The target was the flagellar protein FliT from Alphaproteobacteria.

Target sequence: METILHYIQELQRMADDLAGGVSDVTRYEEECESFFARLEEIVGDNFPAQASFLEARLTGARANMAYLLRQQGDMERHQSLVKRGLDGIYQSLKNPPLQVEADDGEGDYTY

Starting minibinder sequence: MKKIEKMKKKLKKSKDEFLEQSEEILELLEEQLENSDDKDKKEVEMIALEVAIGSFLYVKFLLFQKKKIIKEEKKEEKKEKQ

Modelled complex:
Amino acid sequence: METILHYIQELQRMADDLAGGVSDVTRYEEECESFFARLEEIVGDNFPAQASFLEARLTGARANMAYLLRQQGDMERHQSLVKRGLDGIYQSLKNPPLQVEADDGEGDYTY
Amino acid sequence: MKKIEKMKKKLKKSKDEFLEQSEEILELLEEQLENSDDKDKKEVEMIALEVAIGSFLYVKFLLFQKKKIIKEEKKEEKKEKQ
């Protein structure tokens, strides 16, 4: 668990760096590939019984992002969808659910 | 009105929104881990994984926005040298 929370904190630092004055992002492109590999490692280490399912989901999420990045002009909408997904997780943590049937079919991470 | 400065302002706003939201999520995750028994901790860990996936995707978008800014800056440098 500390590994997953630390992972998110490292992403916060990367976001802060990217918004700053950096002029060469090659390091951060390499870090993104490393961050994906670390997600696969976290899945294998912490969720071995679900590893095949979760790794397929991670691969699907990465492929969907690559597809959406090519769709040009929808970058703001896609970023908004990811933000809404995080917002939904936040609301669920803040107000523990009665298992509301949320069948909107947004599918943020279910590819 | 400078295209590049507008892009930088948008990137900084997106970064601020991510930092604010992810920090609130981290605080809630830590609280639930302190209050959970062993069985419930695995559920919190799965939620944390979902947050990690979403955070990674968001930061990839920020990287893409930064790459566009750098590309435009290099384009302007070439114009000035010509």
């Amino acid at each position: 668990m500390e590994t997953i929370l630390h992972y998110i904190q490292e992403l916060q630092r990367m976001a802060d760096d990217l918004a700053g004055g950096v002029s060469d992002v090659t390091r951060y492109e390499e870090e993104c590939e490393s961050f994906f590999a670390r997600l696969e490692e976290i899945v294998g280490d912490n969720f071995p019984a679900q590893a095949s399912f979760l790794e397929a989901r991670l691969t699907g999420a990465r492929a969907n992002m690559a597809y959406l990045l090519r769709q040009q002009g929808d970058m703001e909408r896609h970023q908004s969808l990811v933000k809404r997904g995080l917002d939904g997780i936040y609301q669920s943590l803040k107000n523990p659910p009665l298992q509301v049937e949320a069948d909107d079919g947004e599918g943020d991470y279910t590819y | 009105m400078k295209k590049i400065e507008k892009m930088k302002k948008k990137l900084k706003k997106s970064k601020d929104e991510f930092l604010e939201q992810s920090e609130e999520i981290l605080e809630l995750l830590e609280e639930q881990l302190e209050n959970s028994d062993d069985k419930d901790k695995k559920e919190v860990e799965m939620i944390a994984l979902e947050v990690a996936i979403g955070s990674f995707l968001y930061v990839k978008f920020l990287l893409f926005q930064k790459k566009k800014i750098i590309k435009e800056e290099k384009k302007e440098e070439k114009k000035e040298k010509q």

All structures and binding effects described here were predicted by computation, and none was measured experimentally.

## Round 1

L11N/E45L/F64M altered both binder helices. Leu11, in the first, lay against target Ala19; in the second, Glu45 touched target Met1 and Phe47, and Phe64 touched target Met75. The calculation strongly disfavored the combination. No reliable binding arrangement emerged, so the responsible edit could not be identified.

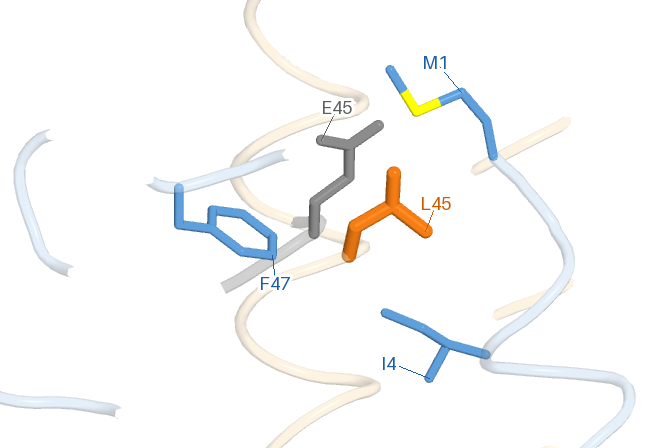
E45L is shown near target Met1, Ile4 and Phe47, with the old side chain gray, the new one orange and target residues blue. These views use one predicted model apiece and draw its polar contacts as dashes; the text counts only contacts that most of the models share.

## Round 2

S14A/G54L/F61I replaced binder Ser14, hydrogen-bonded to target Gln79; Gly54, which grazed target Val82 and Leu86; and Phe61, which met target Met75, His78, Gln79 and Val82. This set was favored and became the baseline. Ala14 gave up the hydrogen bond and Ile61 lost Val82, but Leu54 settled against target Val82, Gly85 and Leu86. Filling the nonpolar space beside glycine may have helped, although no edit was tested alone.

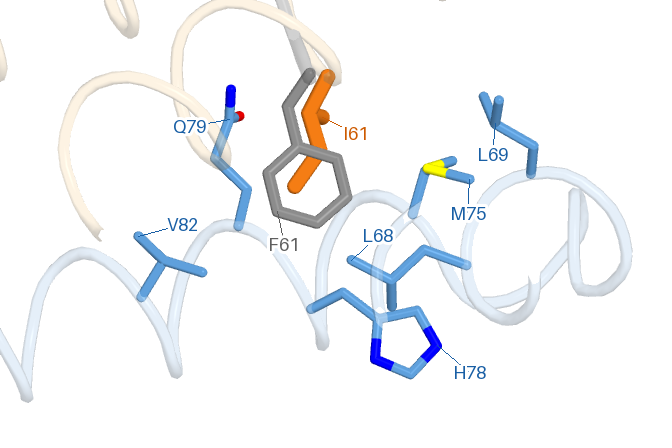
F61I is shown with target Met75, His78, Gln79 and Val82.

## Round 3

In S22T/E24L/L49N, the original binder residues contacted target Gln12 (Ser22), Tyr90 (Glu24), and Leu39 and Leu54 (Leu49). The variant was disfavored by the calculation. Thr22 and Leu24 kept their partners, whereas Asn49 made only marginal contact. A polar amide probably suited this hydrophobic pocket poorly.

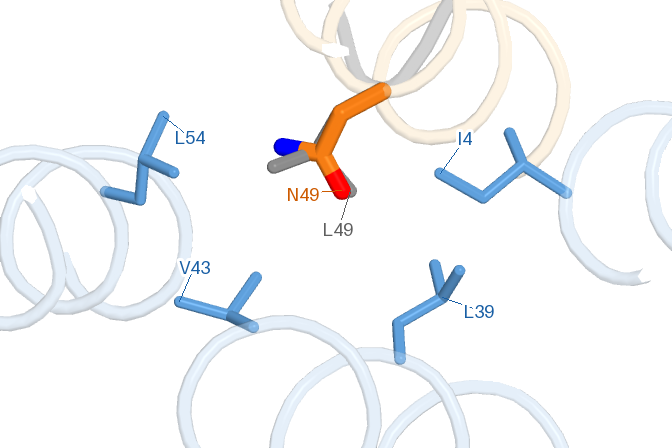
L49N is shown among target Ile4, Leu39, Val43 and Leu54.

## Round 4

E30R/E43V/S55A involved lightly engaged binder residues: Glu30 skimmed target Leu5 and Gln9, Glu43 had no consistent partner, and Ser55 brushed target Ile8, Leu11 and Leu86. The calculation showed no preference, and the baseline stood. The replacements were similarly detached, which likely explained why even a charge reversal was tolerated.

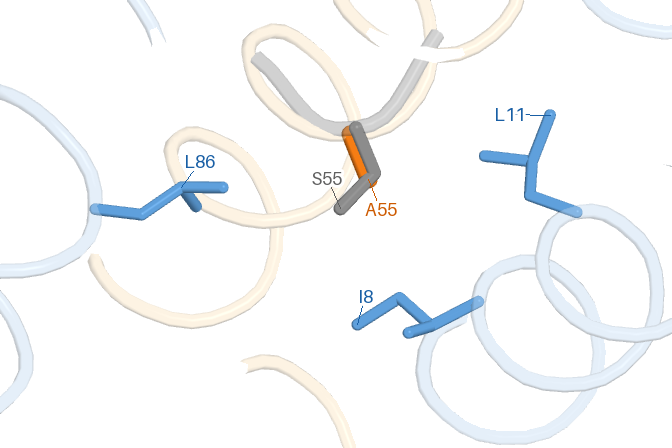
S55A is shown near target Ile8, Leu11 and Leu86.

## Round 5

E23S/D40E/I61L changed binder Glu23, hydrogen-bonded to target Gln12; Asp40, which lacked a stable contact; and Ile61, beside target Met75, His78 and Gln79. The result was neither favored nor disfavored. Ser23 preserved the bond, Glu40 stayed unengaged, and Leu61 added target Met65, suggesting that either aliphatic shape could serve there.

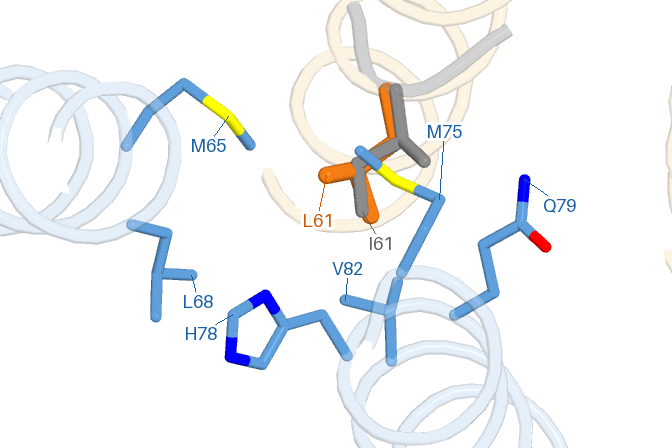
I61L is shown with target Met65, Met75, His78 and Gln79.

## Round 6

E45P/E50R/L54S modified the second binder helix. Glu45 touched target Met1 and Phe47, Glu50 formed a salt bridge with target Arg57, and Leu54 covered target Val82, Gly85 and Leu86. The calculation rated the variant level with the baseline. Pro45 kept both partners, but Arg50 lost the bridge and Ser54 retained only target Leu86. The contacts did not explain this tolerance, which cautioned against crediting round 2 to binder Leu54 alone.

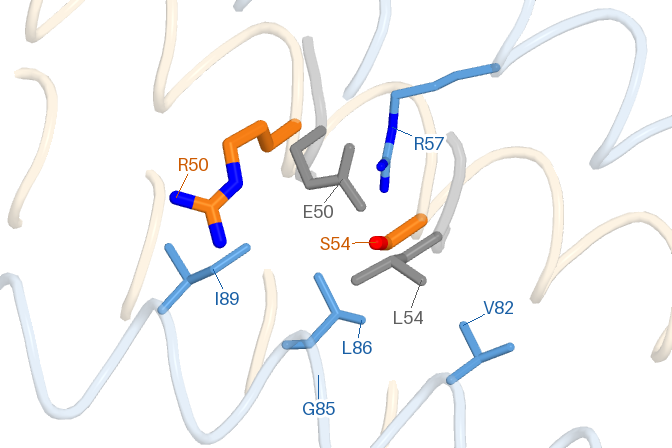
L54S/E50R is shown with target Arg57, Val82, Gly85, Leu86 and Ile89.

## Round 7

I53Y/L54Q exchanged binder Ile53, which rested on target Arg57 and Leu58, and its neighbor Leu54, on target Val82, Gly85 and Leu86. The pair was disfavored. Tyr53 only grazed Arg57, and Gln54 kept just Leu86. Since serine at 54 had shown similar losses without a net penalty, a poorly fitting tyrosine ring was the likelier cause.

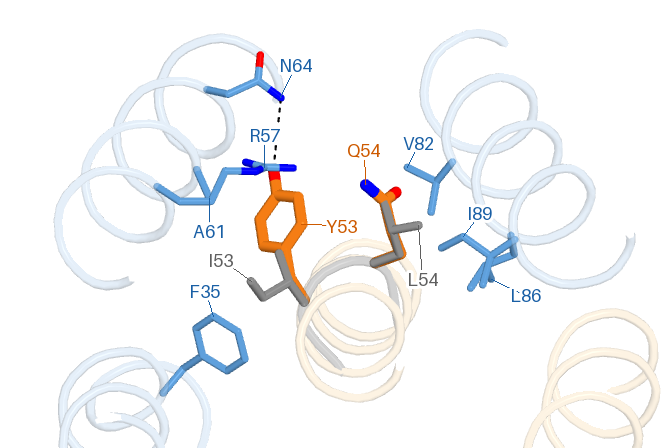
I53Y/L54Q is shown near target Arg57, Ala61, Val82 and Leu86.

## Round 8

Y58G/L63I/K67R came next. Binder Tyr58 lay along target Gln79, Val82 and Lys83, Leu63 met target Leu18, Val25 and Glu29, and Lys67 was salt-bridged to that glutamate. The calculation leaned neither way. Gly58 surrendered nearly all contact, Ile63 kept its partners, and Arg67 held the bridge while adding a hydrogen bond to target Thr26. Gains and losses may have canceled.

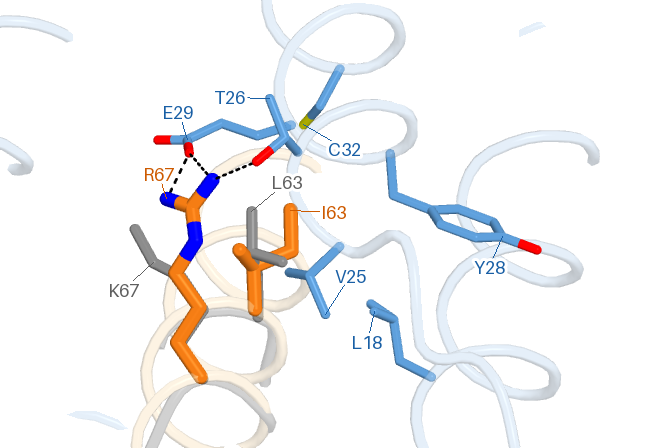
L63I/K67R is shown with target Leu18, Val25, Thr26 and Glu29.

## Round 9

Before Q21I/L57E/F64E, binder Gln21 touched target Leu86 and hydrogen-bonded to Asp87, binder Leu57 met target Met65 and Val82, and binder Phe64 met target Leu69, Gln72 and Met75. The calculation favored the edits, and all were carried forward. Ile21 lost the bond but spanned target Lys83, Leu86, Asp87 and Tyr90, while the glutamates retained most earlier contacts. Broader nonpolar coverage at 21 was a plausible, though unisolated, contributor.

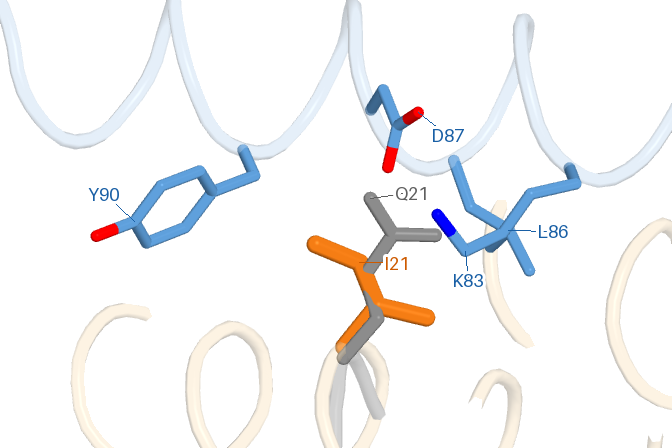
Q21I is shown against target Lys83, Leu86, Asp87 and Tyr90.

## Round 10

L29I/E43D affected binder Leu29, seated against target Leu5 and Leu93, and Glu43, in slight contact with target Val100. Neither version was favored over the other. Ile29 loosened from both leucines and Asp43 had no regular partner, implying that close packing at these sites was not decisive.

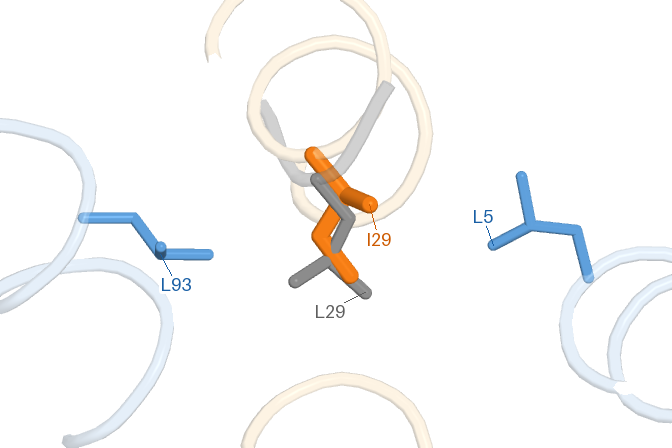
L29I is shown between target Leu5 and Leu93.

## Round 11

F56M/I61T substituted binder Phe56, nestled among target Leu11, Cys32, Phe35 and Phe36, and Ile61, next to target Met75, His78 and Gln79. The calculation registered no clear change. Met56 kept all but Cys32, and Thr61 traded His78 for a hydrogen bond to Gln79. A flexible hydrophobic chain apparently could stand in for the ring.

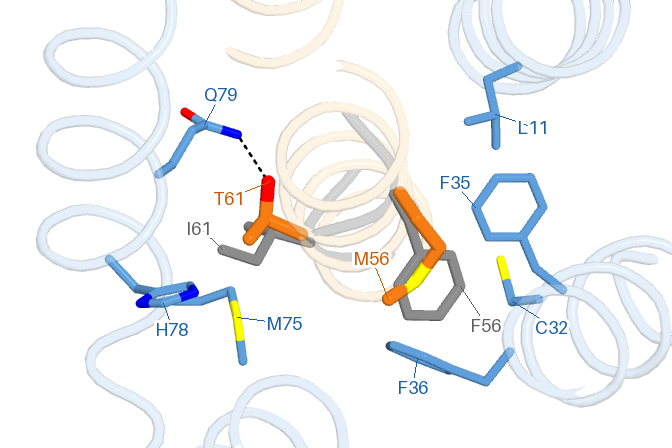
F56M/I61T is shown with target Leu11, Phe35, Phe36, Met75 and Gln79.

## Round 12

L49M/L62F replaced two binder leucines, the first against target Leu39 and Leu54 and the second against target Ala15. This pair was no more favored than the baseline, and no less. Met49 reached target Ile4, Leu39 and Phe47, and Phe62 added target Leu18. Both sites remained hydrophobic, perhaps exchanging one adequate fit for another.

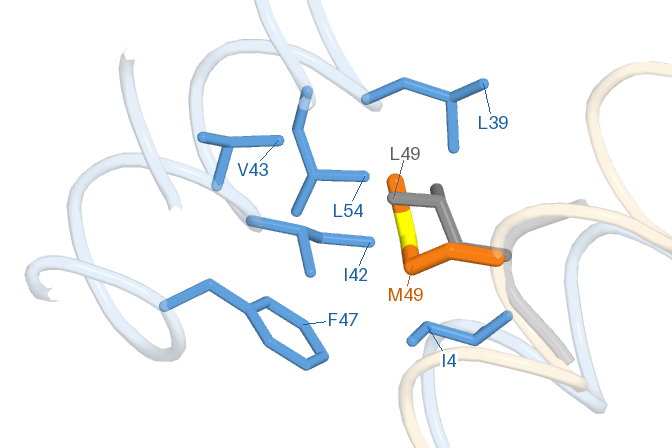
L49M is shown among target Ile4, Leu39, Phe47 and Leu54.

## Round 13

With L11H/V51L/I61Q, the outgoing binder residues were Leu11, on target Ala19; Val51, on target Ile8 and Ile89; and Ile61, on target Met75, His78 and Gln79. The calculation disfavored this set. His11 added target Leu18 and Gln61 hydrogen-bonded to target His78 and the Gln79 backbone, but Leu51 lost Ile89. The new bonds may not have repaid the burial of polar groups or a poorer fit at 51.

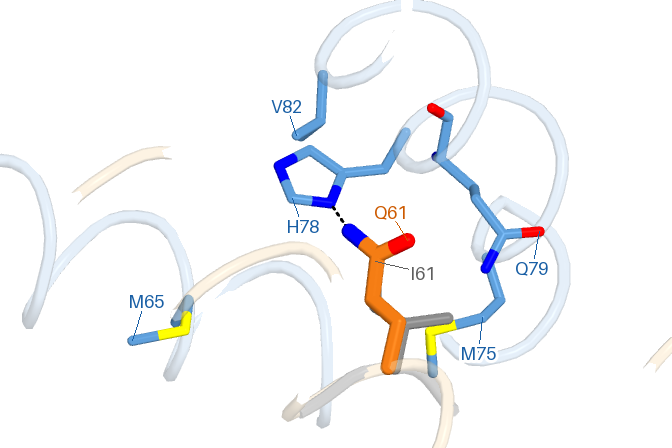
I61Q is shown beside target Met75, His78 and Gln79.

## Round 14

F18Q/E43W/I53M changed binder Phe18, which bridged target Gln12, Ala15 and Leu86; Glu43, which skimmed target Val100; and Ile53, against target Arg57 and Leu58. The combination was strongly disfavored. Gln18 only brushed Ala15 and Met53 kept just Leu58, while Trp43 reached target Tyr109 and Tyr111. Losing a ring that linked separate target helices was a likely cost, possibly compounded at 53.

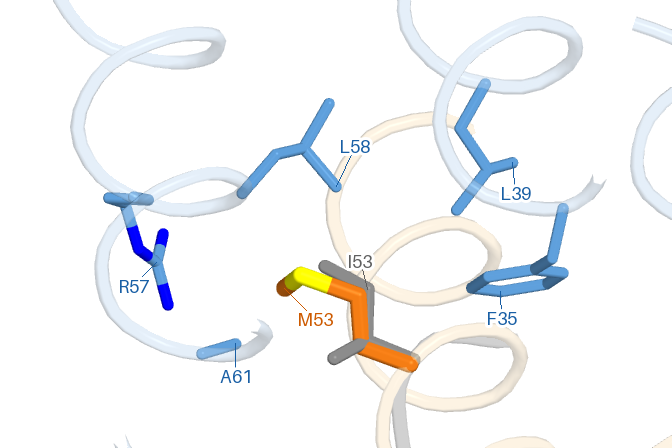
I53M is shown near target Arg57, Leu58 and Ala61.

## Round 15

L49F/F56Y enlarged binder Leu49, which contacted target Leu39 and Leu54, and Phe56, which contacted target Leu11, Cys32, Phe35 and Phe36. Favored by the calculation, this variant became the baseline. Phe49 kept both leucines and added target Ile4, Val43 and Leu58; Tyr56 retained all but Leu11. Fuller occupation of the pocket at 49 fit the earlier asparagine and methionine results, although Tyr56 could also have contributed.

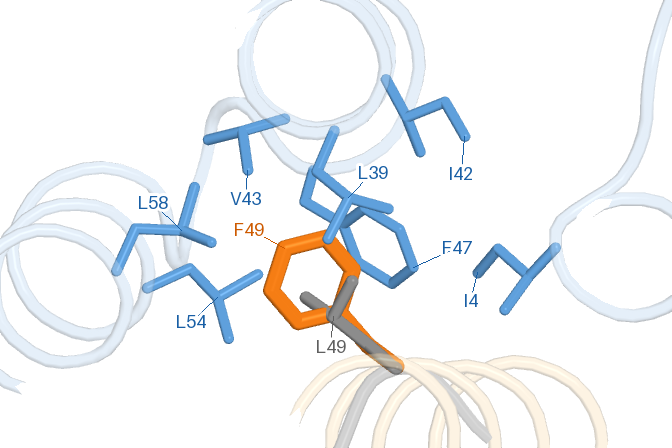
L49F is shown among target Ile4, Leu39, Val43, Leu54 and Leu58.

## Round 16

A52L/E64T altered binder Ala52, against target Ile8, and Glu64, which touched target Leu69 and Met75 but lay near the like-charged target Glu29. The calculation favored neither design. Leu52 additionally reached target Ile4, Tyr7, Phe35 and Leu39, and Thr64 removed the charge pairing while keeping only Met75. Binder Glu57 and Tyr58 lost hydrogen bonds, possibly offsetting these gains.

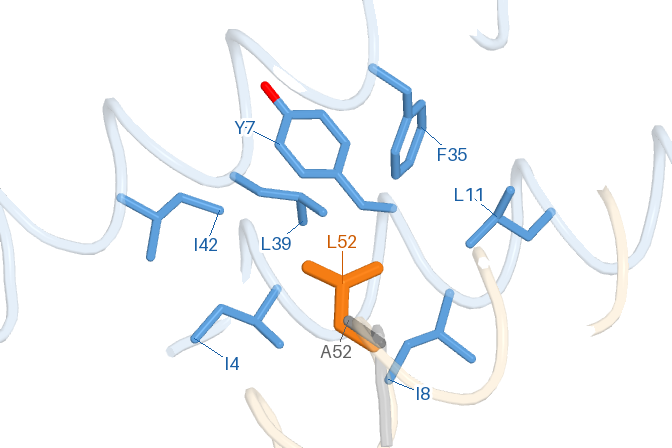
A52L is shown with target Ile4, Tyr7, Ile8, Phe35 and Leu39.

## Round 17

I25V/V51I/E57G involved binder Ile25, on target Leu86 and Tyr90; Val51, on target Ile8 and Ile89; and Glu57, which touched target Met65 and hydrogen-bonded to target His78. These edits were disfavored. Ile51 kept its partners, but Val25 lost Leu86, and Gly57 lost the bond and most contact. Reduced coverage and glycine's weak helix propensity were plausible causes.

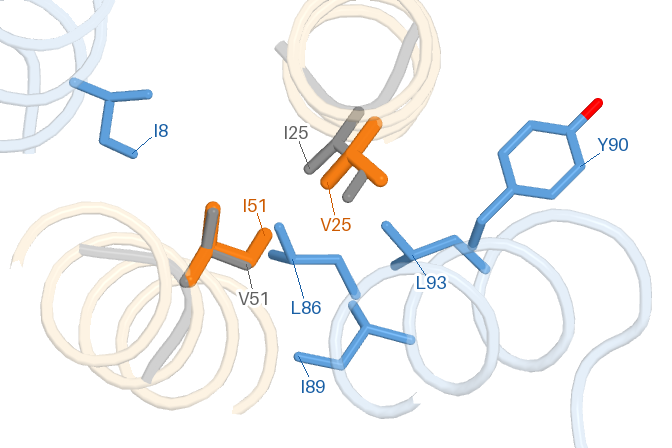
V51I/I25V is shown with target Ile8, Leu86, Ile89 and Tyr90.

## Round 18

K15I/E50D/S55V replaced binder Lys15 and Glu50, salt-bridged to target Asp16 and Arg57 respectively, and Ser55, loosely adjoining target Ile8, Leu11 and Leu86. The calculation disfavored the result. Asp50 kept its bridge and Val55 pressed against target Ile8 and Leu11, while Ile15 met target Ala15, Leu18 and Ala19 but lost Asp16. The missing charge pair, or crowding at 55, may have been responsible.

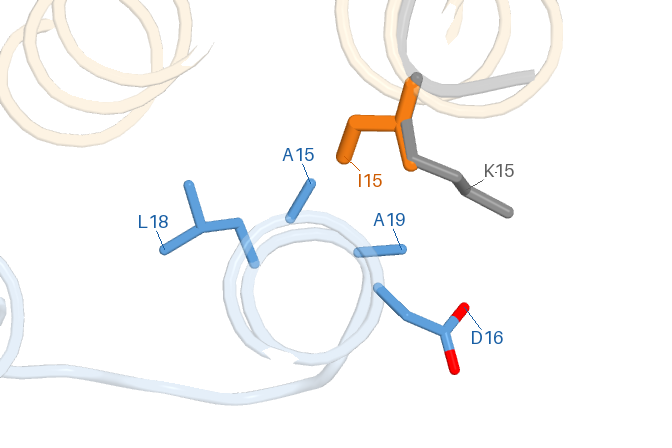
K15I is shown beside target Ala15, Asp16, Leu18 and Ala19.

## Final design

The best design was the round 15 variant, carrying S14A/Q21I/L49F/G54L/F56Y/L57E/F61I/F64E. The calculation strongly favored it over the start and predicted its interface with confidence.

Final sequence: MKKIEKMKKKLKKAKDEFLEISEEILELLEEQLENSDDKDKKEVEMIAFEVAILSYEYVKILLEQKKKIIKEEKKEEKKEKQ

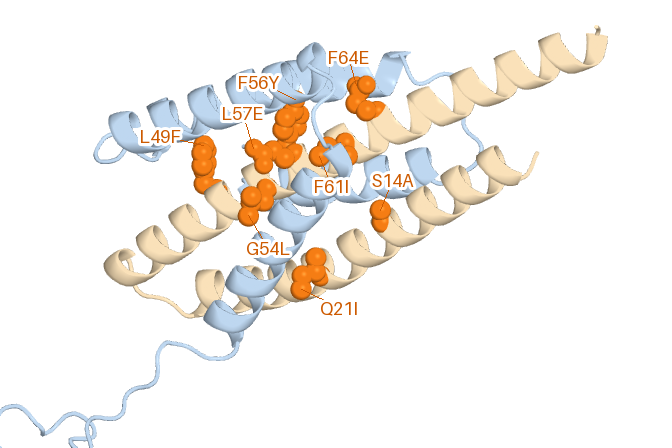
The final complex is shown with the target pale blue, the binder pale orange and side chains differing from the start as orange spheres.

## What the predictions favored

The predictions favored hydrophobic packing from both binder helices, with the caveat that edits were always tested in groups. On the first helix, the preferred residues were an aromatic Phe18 against target Gln12, Ala15 and Leu86, and isoleucines at 21 and 25 over target Leu86 and Tyr90. On the second, they were a large aromatic at 49 in the pocket around target Leu39 and Leu54, a compact Val51 against target Ile8 and Ile89, Ile53 against target Leu58, and an aromatic or methionine at 56 beside target Phe35 and Phe36.

Polar support came from binder Lys15 paired with target Asp16, a basic residue at 67 paired with target Glu29, and binder Glu57 bonded to target His78. Binder positions 54, 58 and 61 tolerated smaller side chains in some combinations, and extra contacts alone did not ensure a predicted gain.

The changes to avoid, judging from the disfavored sets, were polar residues at binder positions 11, 18 and 49, tyrosine or methionine at 53, larger side chains at 51, trimming 25 and 57 together, and removing the charge at 15.